Substitutions in a minibinder against a RelE/StbE family toxin

The target was a bacterial addiction module toxin of the RelE/StbE family, with the sequence: MSKWRVKLKGSAAKSLKSLDTGTKQRIERFIGQLIETDNPRSHGKALQGKRYAGLWRYRIGDYRLICQIKDSELIILLLEIGHRKDVYK

The starting design was a helical minibinder of 88 residues: SESPFRRLVKAFFKAARSLDPSKKEMKRNLGNVARILRKAEKEPEDRDEALNKAHDFLDDYADELDPETLQELRNALKDAMKEVEKEQ

Folding the sequences together gives this model.
């Protein structure tokens, strides 16, 4: 059976480390659900624009994940973690 | 006639001015997005990012915005996205 894997870009790994334990666990649990559903796109929205092709946004409470979905490798690459308060700045 | 992107900018500013003042966080964030869209009107390479922020805002506040206002902003966003997509 195919199984998706998640990898974090260095900047996203730093962001995740800086979060409180409860928020970090919520995000990790959501990522686990994406892997298990075998349909990572169903819970997100594709970003607009040629520069953002293949990028997806997911929302977990006040947080946003920007991911690249690599179908041929079965990889979800987490590029960025943002907070609602910082997204509109 | 007025471009879809400019109509989107105007629609966001109109919505920001008409929001209930008690909704401080939403009003602030809507105004920030309006300003980001206005800047992107003059900087075409920034338009996709601005459109993505506008989309995120509307999804984020879909349950809090007046339904008529939400639909107006979504329609304006859709039109602007189509315009920008054709230019690429």
């Amino acid at each position: 059976m195919s199984k998706w894997r998640v990898k974090l870009k260095g900047s996203a790994a730093k962001s995740l480390k800086s979060l409180d334990t409860g928020t970090k666990q919520r995000i990790e649990r959501f990522i686990g659900q994406l892997i298990e559903t075998d349909n990572p796109r169903s819970h997100g929205k594709a970003l607009q624009g040629k520069r953002y092709a293949g990028l997806w946004r997911y929302r977990i409470g006040d947080y946003r994940l920007i991911c690249q979905i690599k179908d041929s490798e079965l990889i979800i690459l987490l590029l960025e973690i943002g907070h609602r308060k910082d997204v509109y700045k | 006639s007025e471009s879809p992107f400019r109509r989107l900018v105007k629609a966001f500013f109109k919505a920001a001015r008409s929001l209930d003042p008690s909704k401080k966080e939403m009003k602030r964030n809507l105004g920030n997005v309006a300003r980001i869209l206005r800047k992107a009107e003059k900087e075409p390479e920034d338009r996709d990012e601005a459109l993505n922020k506008a989309h995120d805002f509307l999804d984020d506040y879909a349950d809090e915005l007046d339904p008529e206002t939400l639909q107006e902003l979504r329609n304006a966003l859709k039109d602007a996205m189509k315009e920008v997509e054709k230019e690429q």

The site on the target was strongly basic. Arg57, Arg59 and Arg64 projected from strands, flanked by a loop carrying Lys45 to Tyr52 and by a C-terminal segment carrying Arg84 to Lys89. The binder met it mainly with helix 3, supported by helices 2 and 4.

Every structure and binding outcome described here came from computational prediction, and none was measured. Each step was made on, and compared with, the best design so far, called the reference.

Step 1. The substitution p.Asn29Leu replaced a residue of binder helix 2 that lay against target Tyr88. The modelled interaction got weaker, and the starting design remained the reference. Leucine only grazed Tyr88, although binder Tyr61 gained contact with it. The position may have preferred a polar amide to a hydrocarbon of similar size.

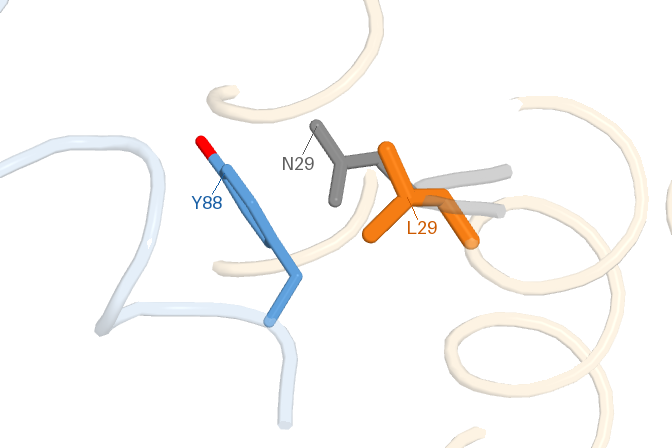
The substitution p.Asn29Leu, with the old side chain in gray, the new one in orange and target Tyr88 in blue. Each close-up shows one of several predicted models, with close polar atoms joined by dashes; the text counts only contacts that most of the models share.

Step 2. In binder helix 3, p.Asn52Asp changed a residue that touched target Leu47 and Gln48, hydrogen-bonded to the Gln48 backbone, and bonded through its own backbone to target Arg57. Predicted affinity fell sharply, so asparagine stayed. No reliable binding pose emerged. Aspartate lacks the amide's hydrogen-bond donor, which may have been needed to hold the target loop.

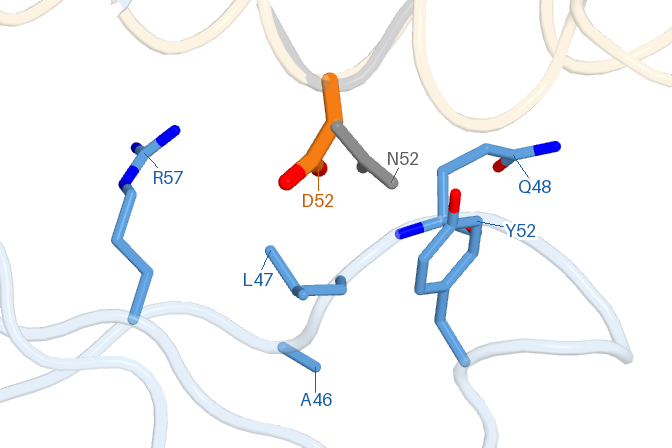
The p.Asn52Asp variant laid onto the reference pose, near target Leu47, Gln48 and Arg57.

Step 3. With p.Asn29Ile, the binder asparagine beside target Tyr88 became a β-branched residue. This was expected to reduce affinity and was not kept. Isoleucine still rested on Tyr88, so the contacts did not explain the loss.

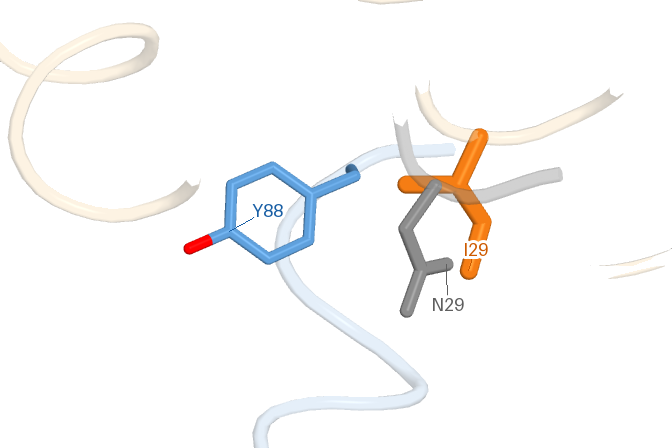
The substitution p.Asn29Ile beside target Tyr88.

Step 4. The combination p.Phe57Leu + p.Asp59Glu + p.Met81His altered binder helices 3 and 4. The phenylalanine had contacted target Tyr88, the aspartate had formed salt bridges with target Lys45 and Arg57, and the methionine had touched target Gln48. The modelled interaction weakened, and all three were discarded. Binder Glu59 added a salt bridge to target Arg59 and binder His81 hydrogen-bonded to Gln48, but the leucine made no steady contact. Losing the aromatic packing may have outweighed those gains, though no substitution was isolated.

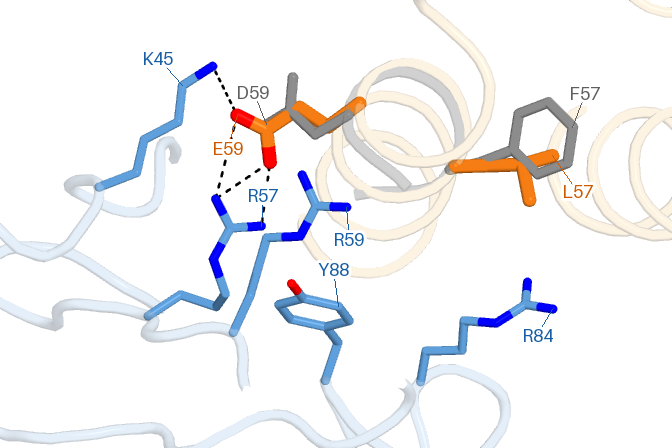
The substitutions p.Phe57Leu + p.Asp59Glu with target Lys45, Arg57, Arg59 and Tyr88.

Step 5. Three polar residues of binder helix 3 changed in p.Asp48Leu + p.Asn52Ile + p.Asp59Tyr. The first two had hydrogen-bonded to target Gln48, and the third had paired with target Lys45 and Arg57. A large reduction in affinity was predicted, and the reference stood. The variant could not be placed confidently on the target. Removing hydrogen bonds and complementary charge together was a plausible cause, but the share of each substitution was unknown.

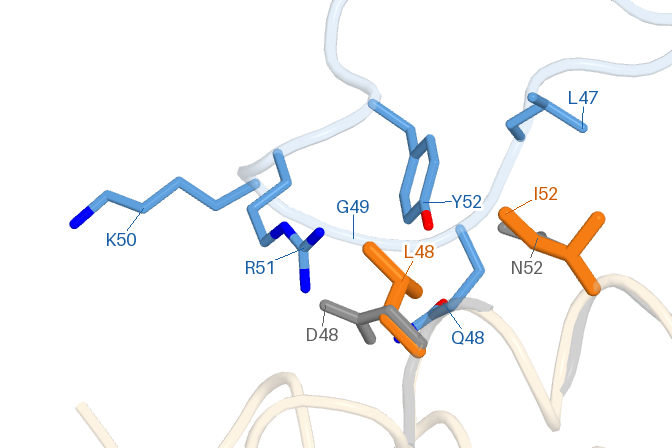
The substitutions p.Asp48Leu + p.Asn52Ile laid onto the reference pose, along target Leu47 to Tyr52.

Step 6. Midway along binder helix 3, p.Asp56Met replaced an aspartate that formed salt bridges with target Arg57, Arg59 and Arg64. The modelled interaction got stronger, and this variant became the reference. Methionine lay against target Arg57 and Tyr88 and kept the backbone hydrogen bond to Tyr88. Among other shifts, binder Asn29 bonded to the backbone of target Arg84, and binder His55 reached target Gln48. A flexible nonpolar chain probably suited the surface between the arginine and the tyrosine, and it would cost less to strip of water than a carboxylate.

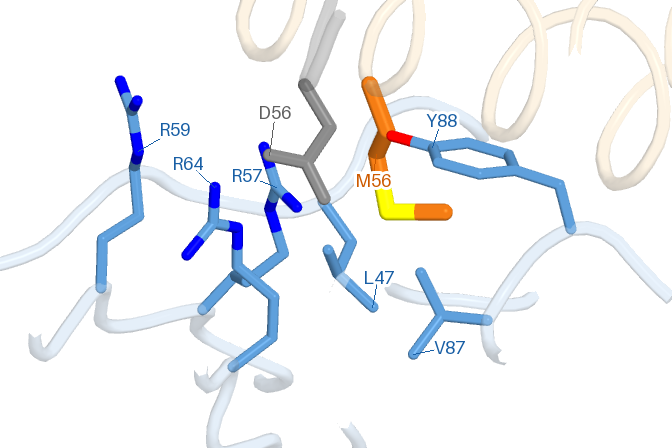
The substitution p.Asp56Met among target Arg57, Arg59, Arg64 and Tyr88.

Step 7. Next came p.Glu25His + p.Asp48Leu + p.Glu49Lys. Binder Glu25, in helix 2, had paired with target Arg84 and touched Lys85; binder Asp48 had skimmed the target loop, and binder Glu49 had touched target Tyr52. The set was expected to reduce affinity greatly and was dropped. Leucine settled against the loop, but histidine lost the salt bridge and lysine scarcely reached Tyr52. The combined shift toward positive charge probably suited this basic site poorly.

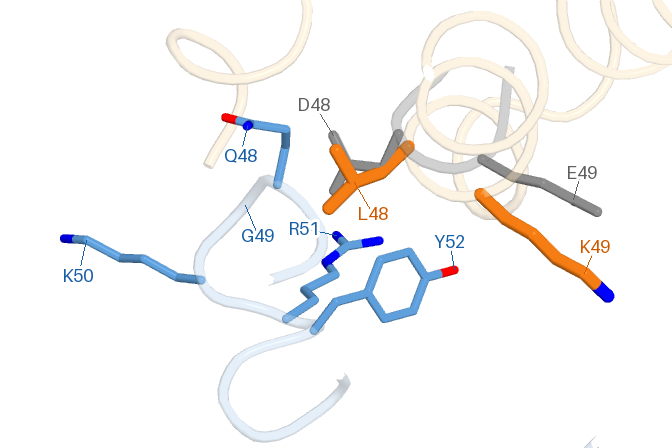
The substitutions p.Asp48Leu + p.Glu49Lys beside target Gln48 to Tyr52.

Step 8. The substitution p.Asp60Asn neutralized a residue of binder helix 3 that paired with target Arg57, Arg59 and Arg64 and hydrogen-bonded to target Tyr88. The modelled interaction became much weaker, and aspartate was retained. The variant had no dependable pose. Because asparagine has nearly the same shape, the charge itself appeared to matter here, unlike at binder position 56.

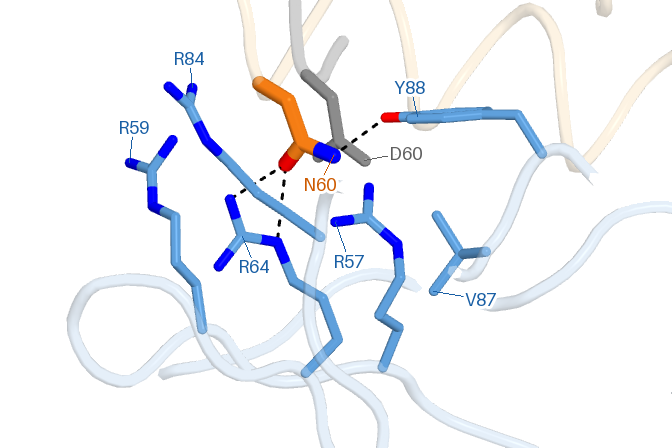
The substitution p.Asp60Asn with target Arg57, Arg59, Arg64 and Tyr88.

Step 9. Early in binder helix 3, p.Glu45Gln altered a residue whose backbone hydrogen-bonded to target Arg51. Predicted affinity was essentially unchanged, and the reference kept glutamate. Glutamine made the same bond, as might be anticipated for a contact that did not use the side chain.

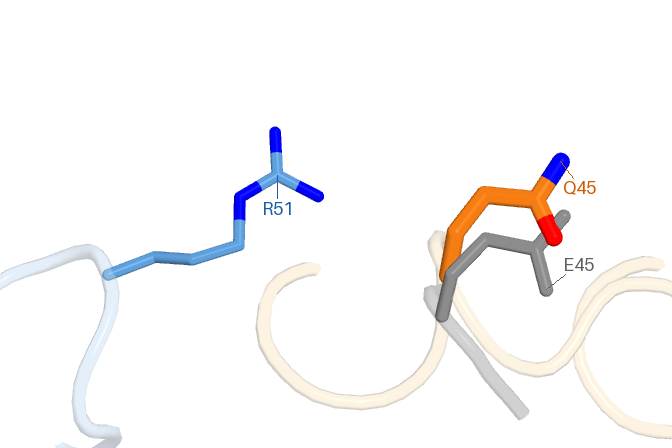
The substitution p.Glu45Gln near target Arg51.

Step 10. With p.Lys53Trp, an indole replaced a lysine of binder helix 3 that hydrogen-bonded to the backbone of target Val87. The change was expected to reduce affinity and was set aside. Tryptophan leaned on target Val87 and Tyr88 without that bond, while binder His55 and Met81 lost contact with target Gln48. Its bulk may have disturbed the seating of the binder.

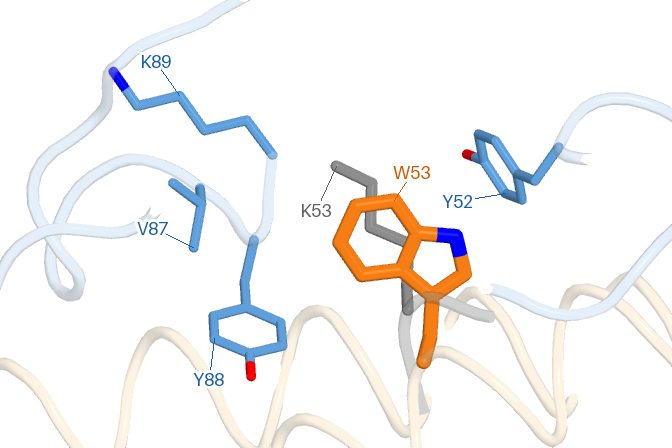
The substitution p.Lys53Trp with target Tyr52, Val87, Tyr88 and Lys89.

Step 11. The binder methionine lying against target Arg57 and Tyr88 was exchanged in p.Met56Tyr. A weaker modelled interaction resulted, so methionine remained. Tyrosine kept those contacts and also reached target Leu47, but others rearranged, and binder Asn29 lost its bond to target Arg84. A rigid ring perhaps fitted less easily than a flexible chain.

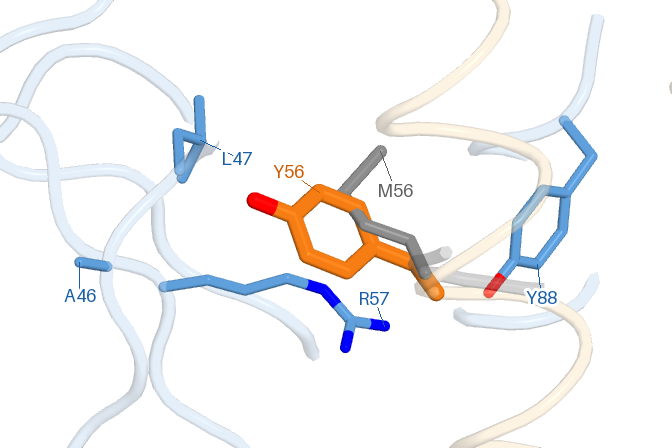
The substitution p.Met56Tyr among target Leu47, Arg57 and Tyr88.

Step 12. The substitution p.Asn29Tyr enlarged a binder residue that now both touched target Tyr88 and bonded to the backbone of target Arg84. Expected affinity dropped steeply, and the reference was unchanged. Tyrosine kept the Tyr88 contact but not the bond. Several neighbors gained contact with Tyr88, yet binder Val33 lost it, and binder Glu25 parted from target Arg84 and Lys85. The ring may have displaced helix 2.

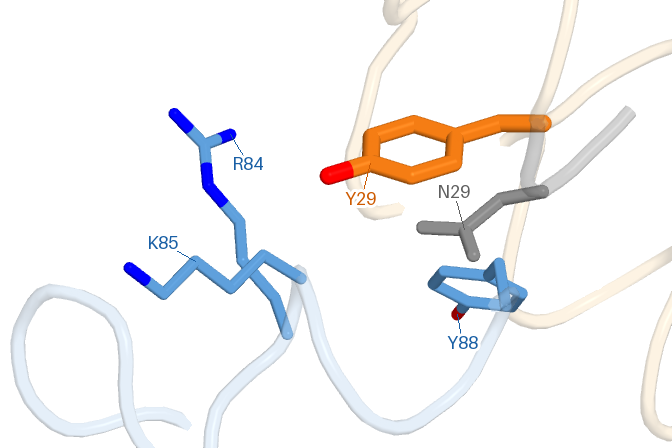
The substitution p.Asn29Tyr beside target Arg84, Lys85 and Tyr88.

Step 13. In binder helix 4, p.Met81Arg replaced a residue resting on target Gln48. The modelled interaction stayed about as strong, and the substitution was not adopted. Arginine added a hydrogen bond to Gln48, possibly offset by contacts lost at binder Asn29, Asn52 and His55.

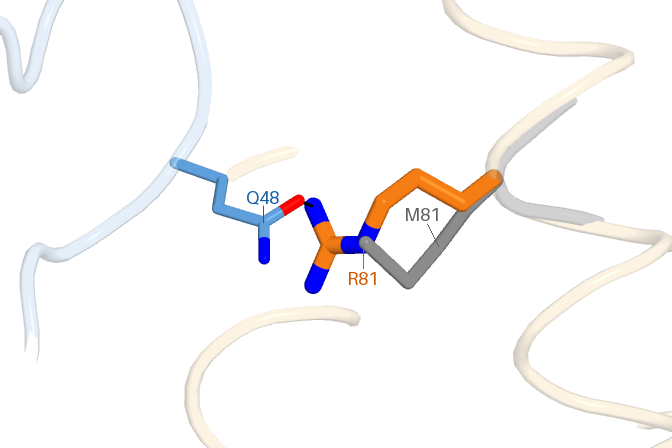
The substitution p.Met81Arg beside target Gln48.

Step 14. With p.Glu25Leu, leucine took the place of the binder glutamate that paired with target Arg84 and touched target Lys85. This was expected to reduce affinity, and glutamate stayed. Leucine still met Lys85 but could not form the salt bridge, and binder Phe57 lost its backbone bond to target Tyr88. The charge pair seemed to supply something that packing alone could not.

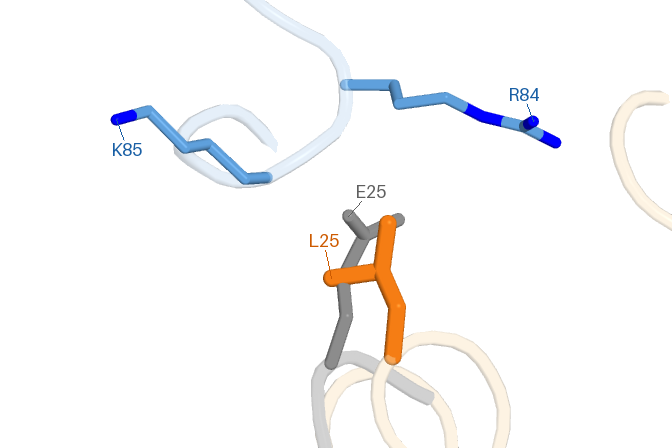
The substitution p.Glu25Leu with target Arg84 and Lys85.

Step 15. The substitution p.His55Asp changed a residue of binder helix 3 that touched target Gln48. The modelled interaction strengthened, making this variant, which also carried Met56, the reference. Aspartate formed salt bridges with target Lys45 and Arg57, and binder Met56 reached target Val87. An acid within reach of these basic groups was probably worth more than the histidine's packing.

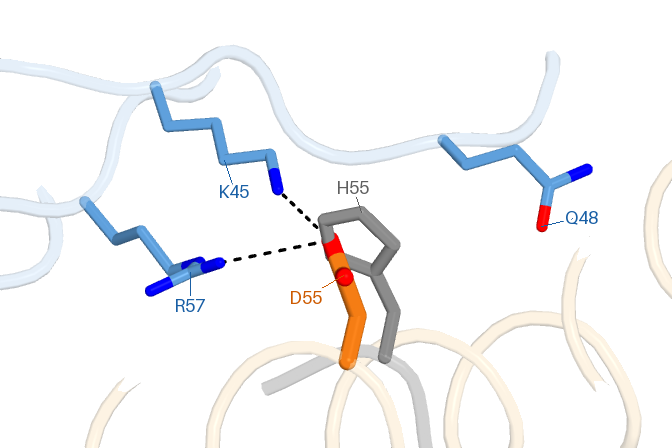
The substitution p.His55Asp among target Lys45, Gln48 and Arg57.

Step 16. The combination p.Met26Ala + p.Arg28Glu + p.Met81Arg involved binder helices 2 and 4. Met26 had made no steady target contact, Arg28 had grazed target Lys85, and Met81 had touched target Gln48. Together they were expected to enhance affinity, and all three entered the reference. The alanine stayed clear of the target, the glutamate brushed target Lys89, and the arginine lay against Gln48. Binder Tyr61 gained contact with target Tyr88, while binder Asp55 lost its bridge to target Arg57. These contacts offered no clear explanation. Since p.Met81Arg alone had been neutral on an earlier reference, a less positive helix 2 may have helped, but that was not isolated.

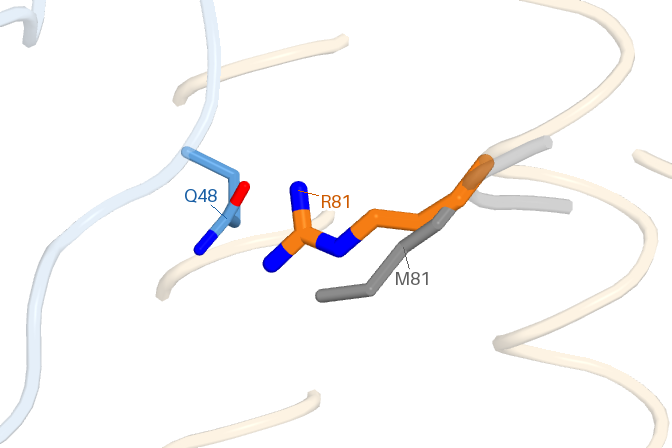
The p.Met81Arg substitution of this step, with target Gln48.

Step 17. In binder helix 1, p.Arg6Ser shortened a residue that had no steady contact with the target. Expected affinity held level, and arginine was kept. Serine made no steady contact either, and the position was probably too distant for its charge to matter.

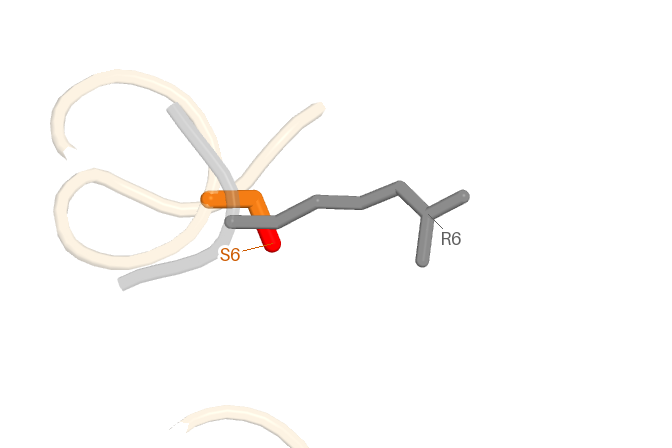
The substitution p.Arg6Ser, with no target residue close enough to be drawn.

Step 18. With p.Asn29Asp, the binder amide against target Tyr88 became a carboxylate. The modelled interaction got weaker, and asparagine was retained. Aspartate still touched Tyr88 and binder Asp55 regained its bridge to target Arg57, but binder Tyr61 left Tyr88 and binder Glu25 left target Lys85. Taken with the leucine, isoleucine and tyrosine variants, this suggested a need for a small, polar, uncharged side chain.

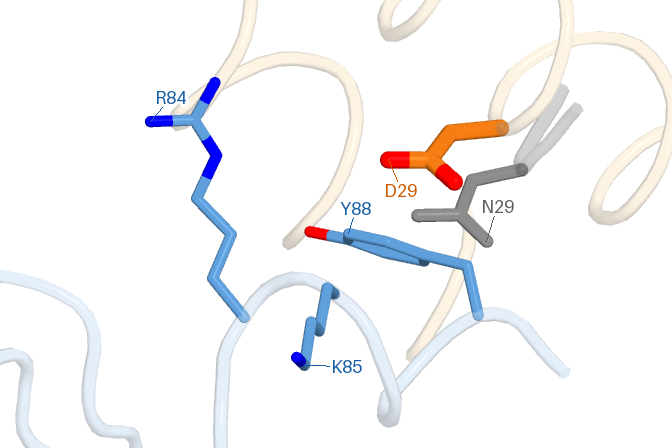
The substitution p.Asn29Asp near target Arg84, Lys85 and Tyr88.

The best design was that of step 16, carrying p.Met26Ala + p.Arg28Glu + p.His55Asp + p.Asp56Met + p.Met81Arg. Its interface was predicted with confidence, and its modelled interaction was much stronger than that of the start. Its sequence was: SESPFRRLVKAFFKAARSLDPSKKEAKENLGNVARILRKAEKEPEDRDEALNKADMFLDDYADELDPETLQELRNALKDARKEVEKEQ

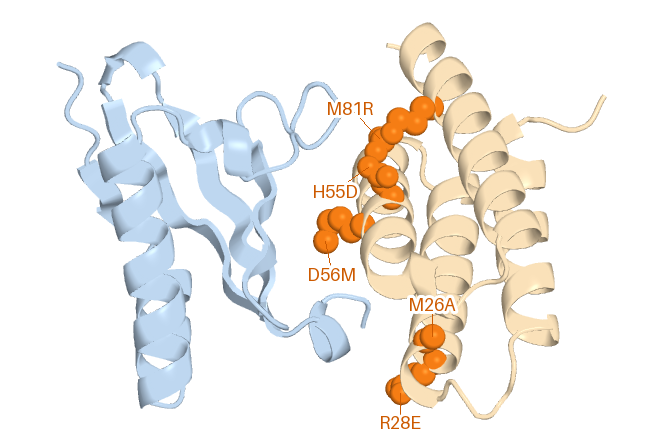
The whole final complex, with the target in pale blue, the binder in pale orange and side chains that differ from the start as orange spheres.

Against this target, the predictions favored acids at particular binder positions: Asp60 facing the target's three strand arginines, Asp55 facing target Lys45, and Glu25 facing target Arg84. Binder Asp59 also formed salt bridges, but was never varied alone. At binder position 56, flexible nonpolar methionine against target Arg57 and Tyr88 was preferred to aspartate or tyrosine, while binder Phe57 and Tyr61 supplied aromatic contacts to Tyr88. Binder Asn52 and Lys53, both able to donate hydrogen bonds to the target backbone, were preferred to their replacements, as was the neutral amide of Asn29.

The predictions disfavored removing the charge at binder position 25 or 60, adding an acid at 29 or 52, placing branched hydrocarbons at 29, and putting large rings at 29, 53 or 56. Even on so basic a site, the predicted value of a negative charge depended on where it sat.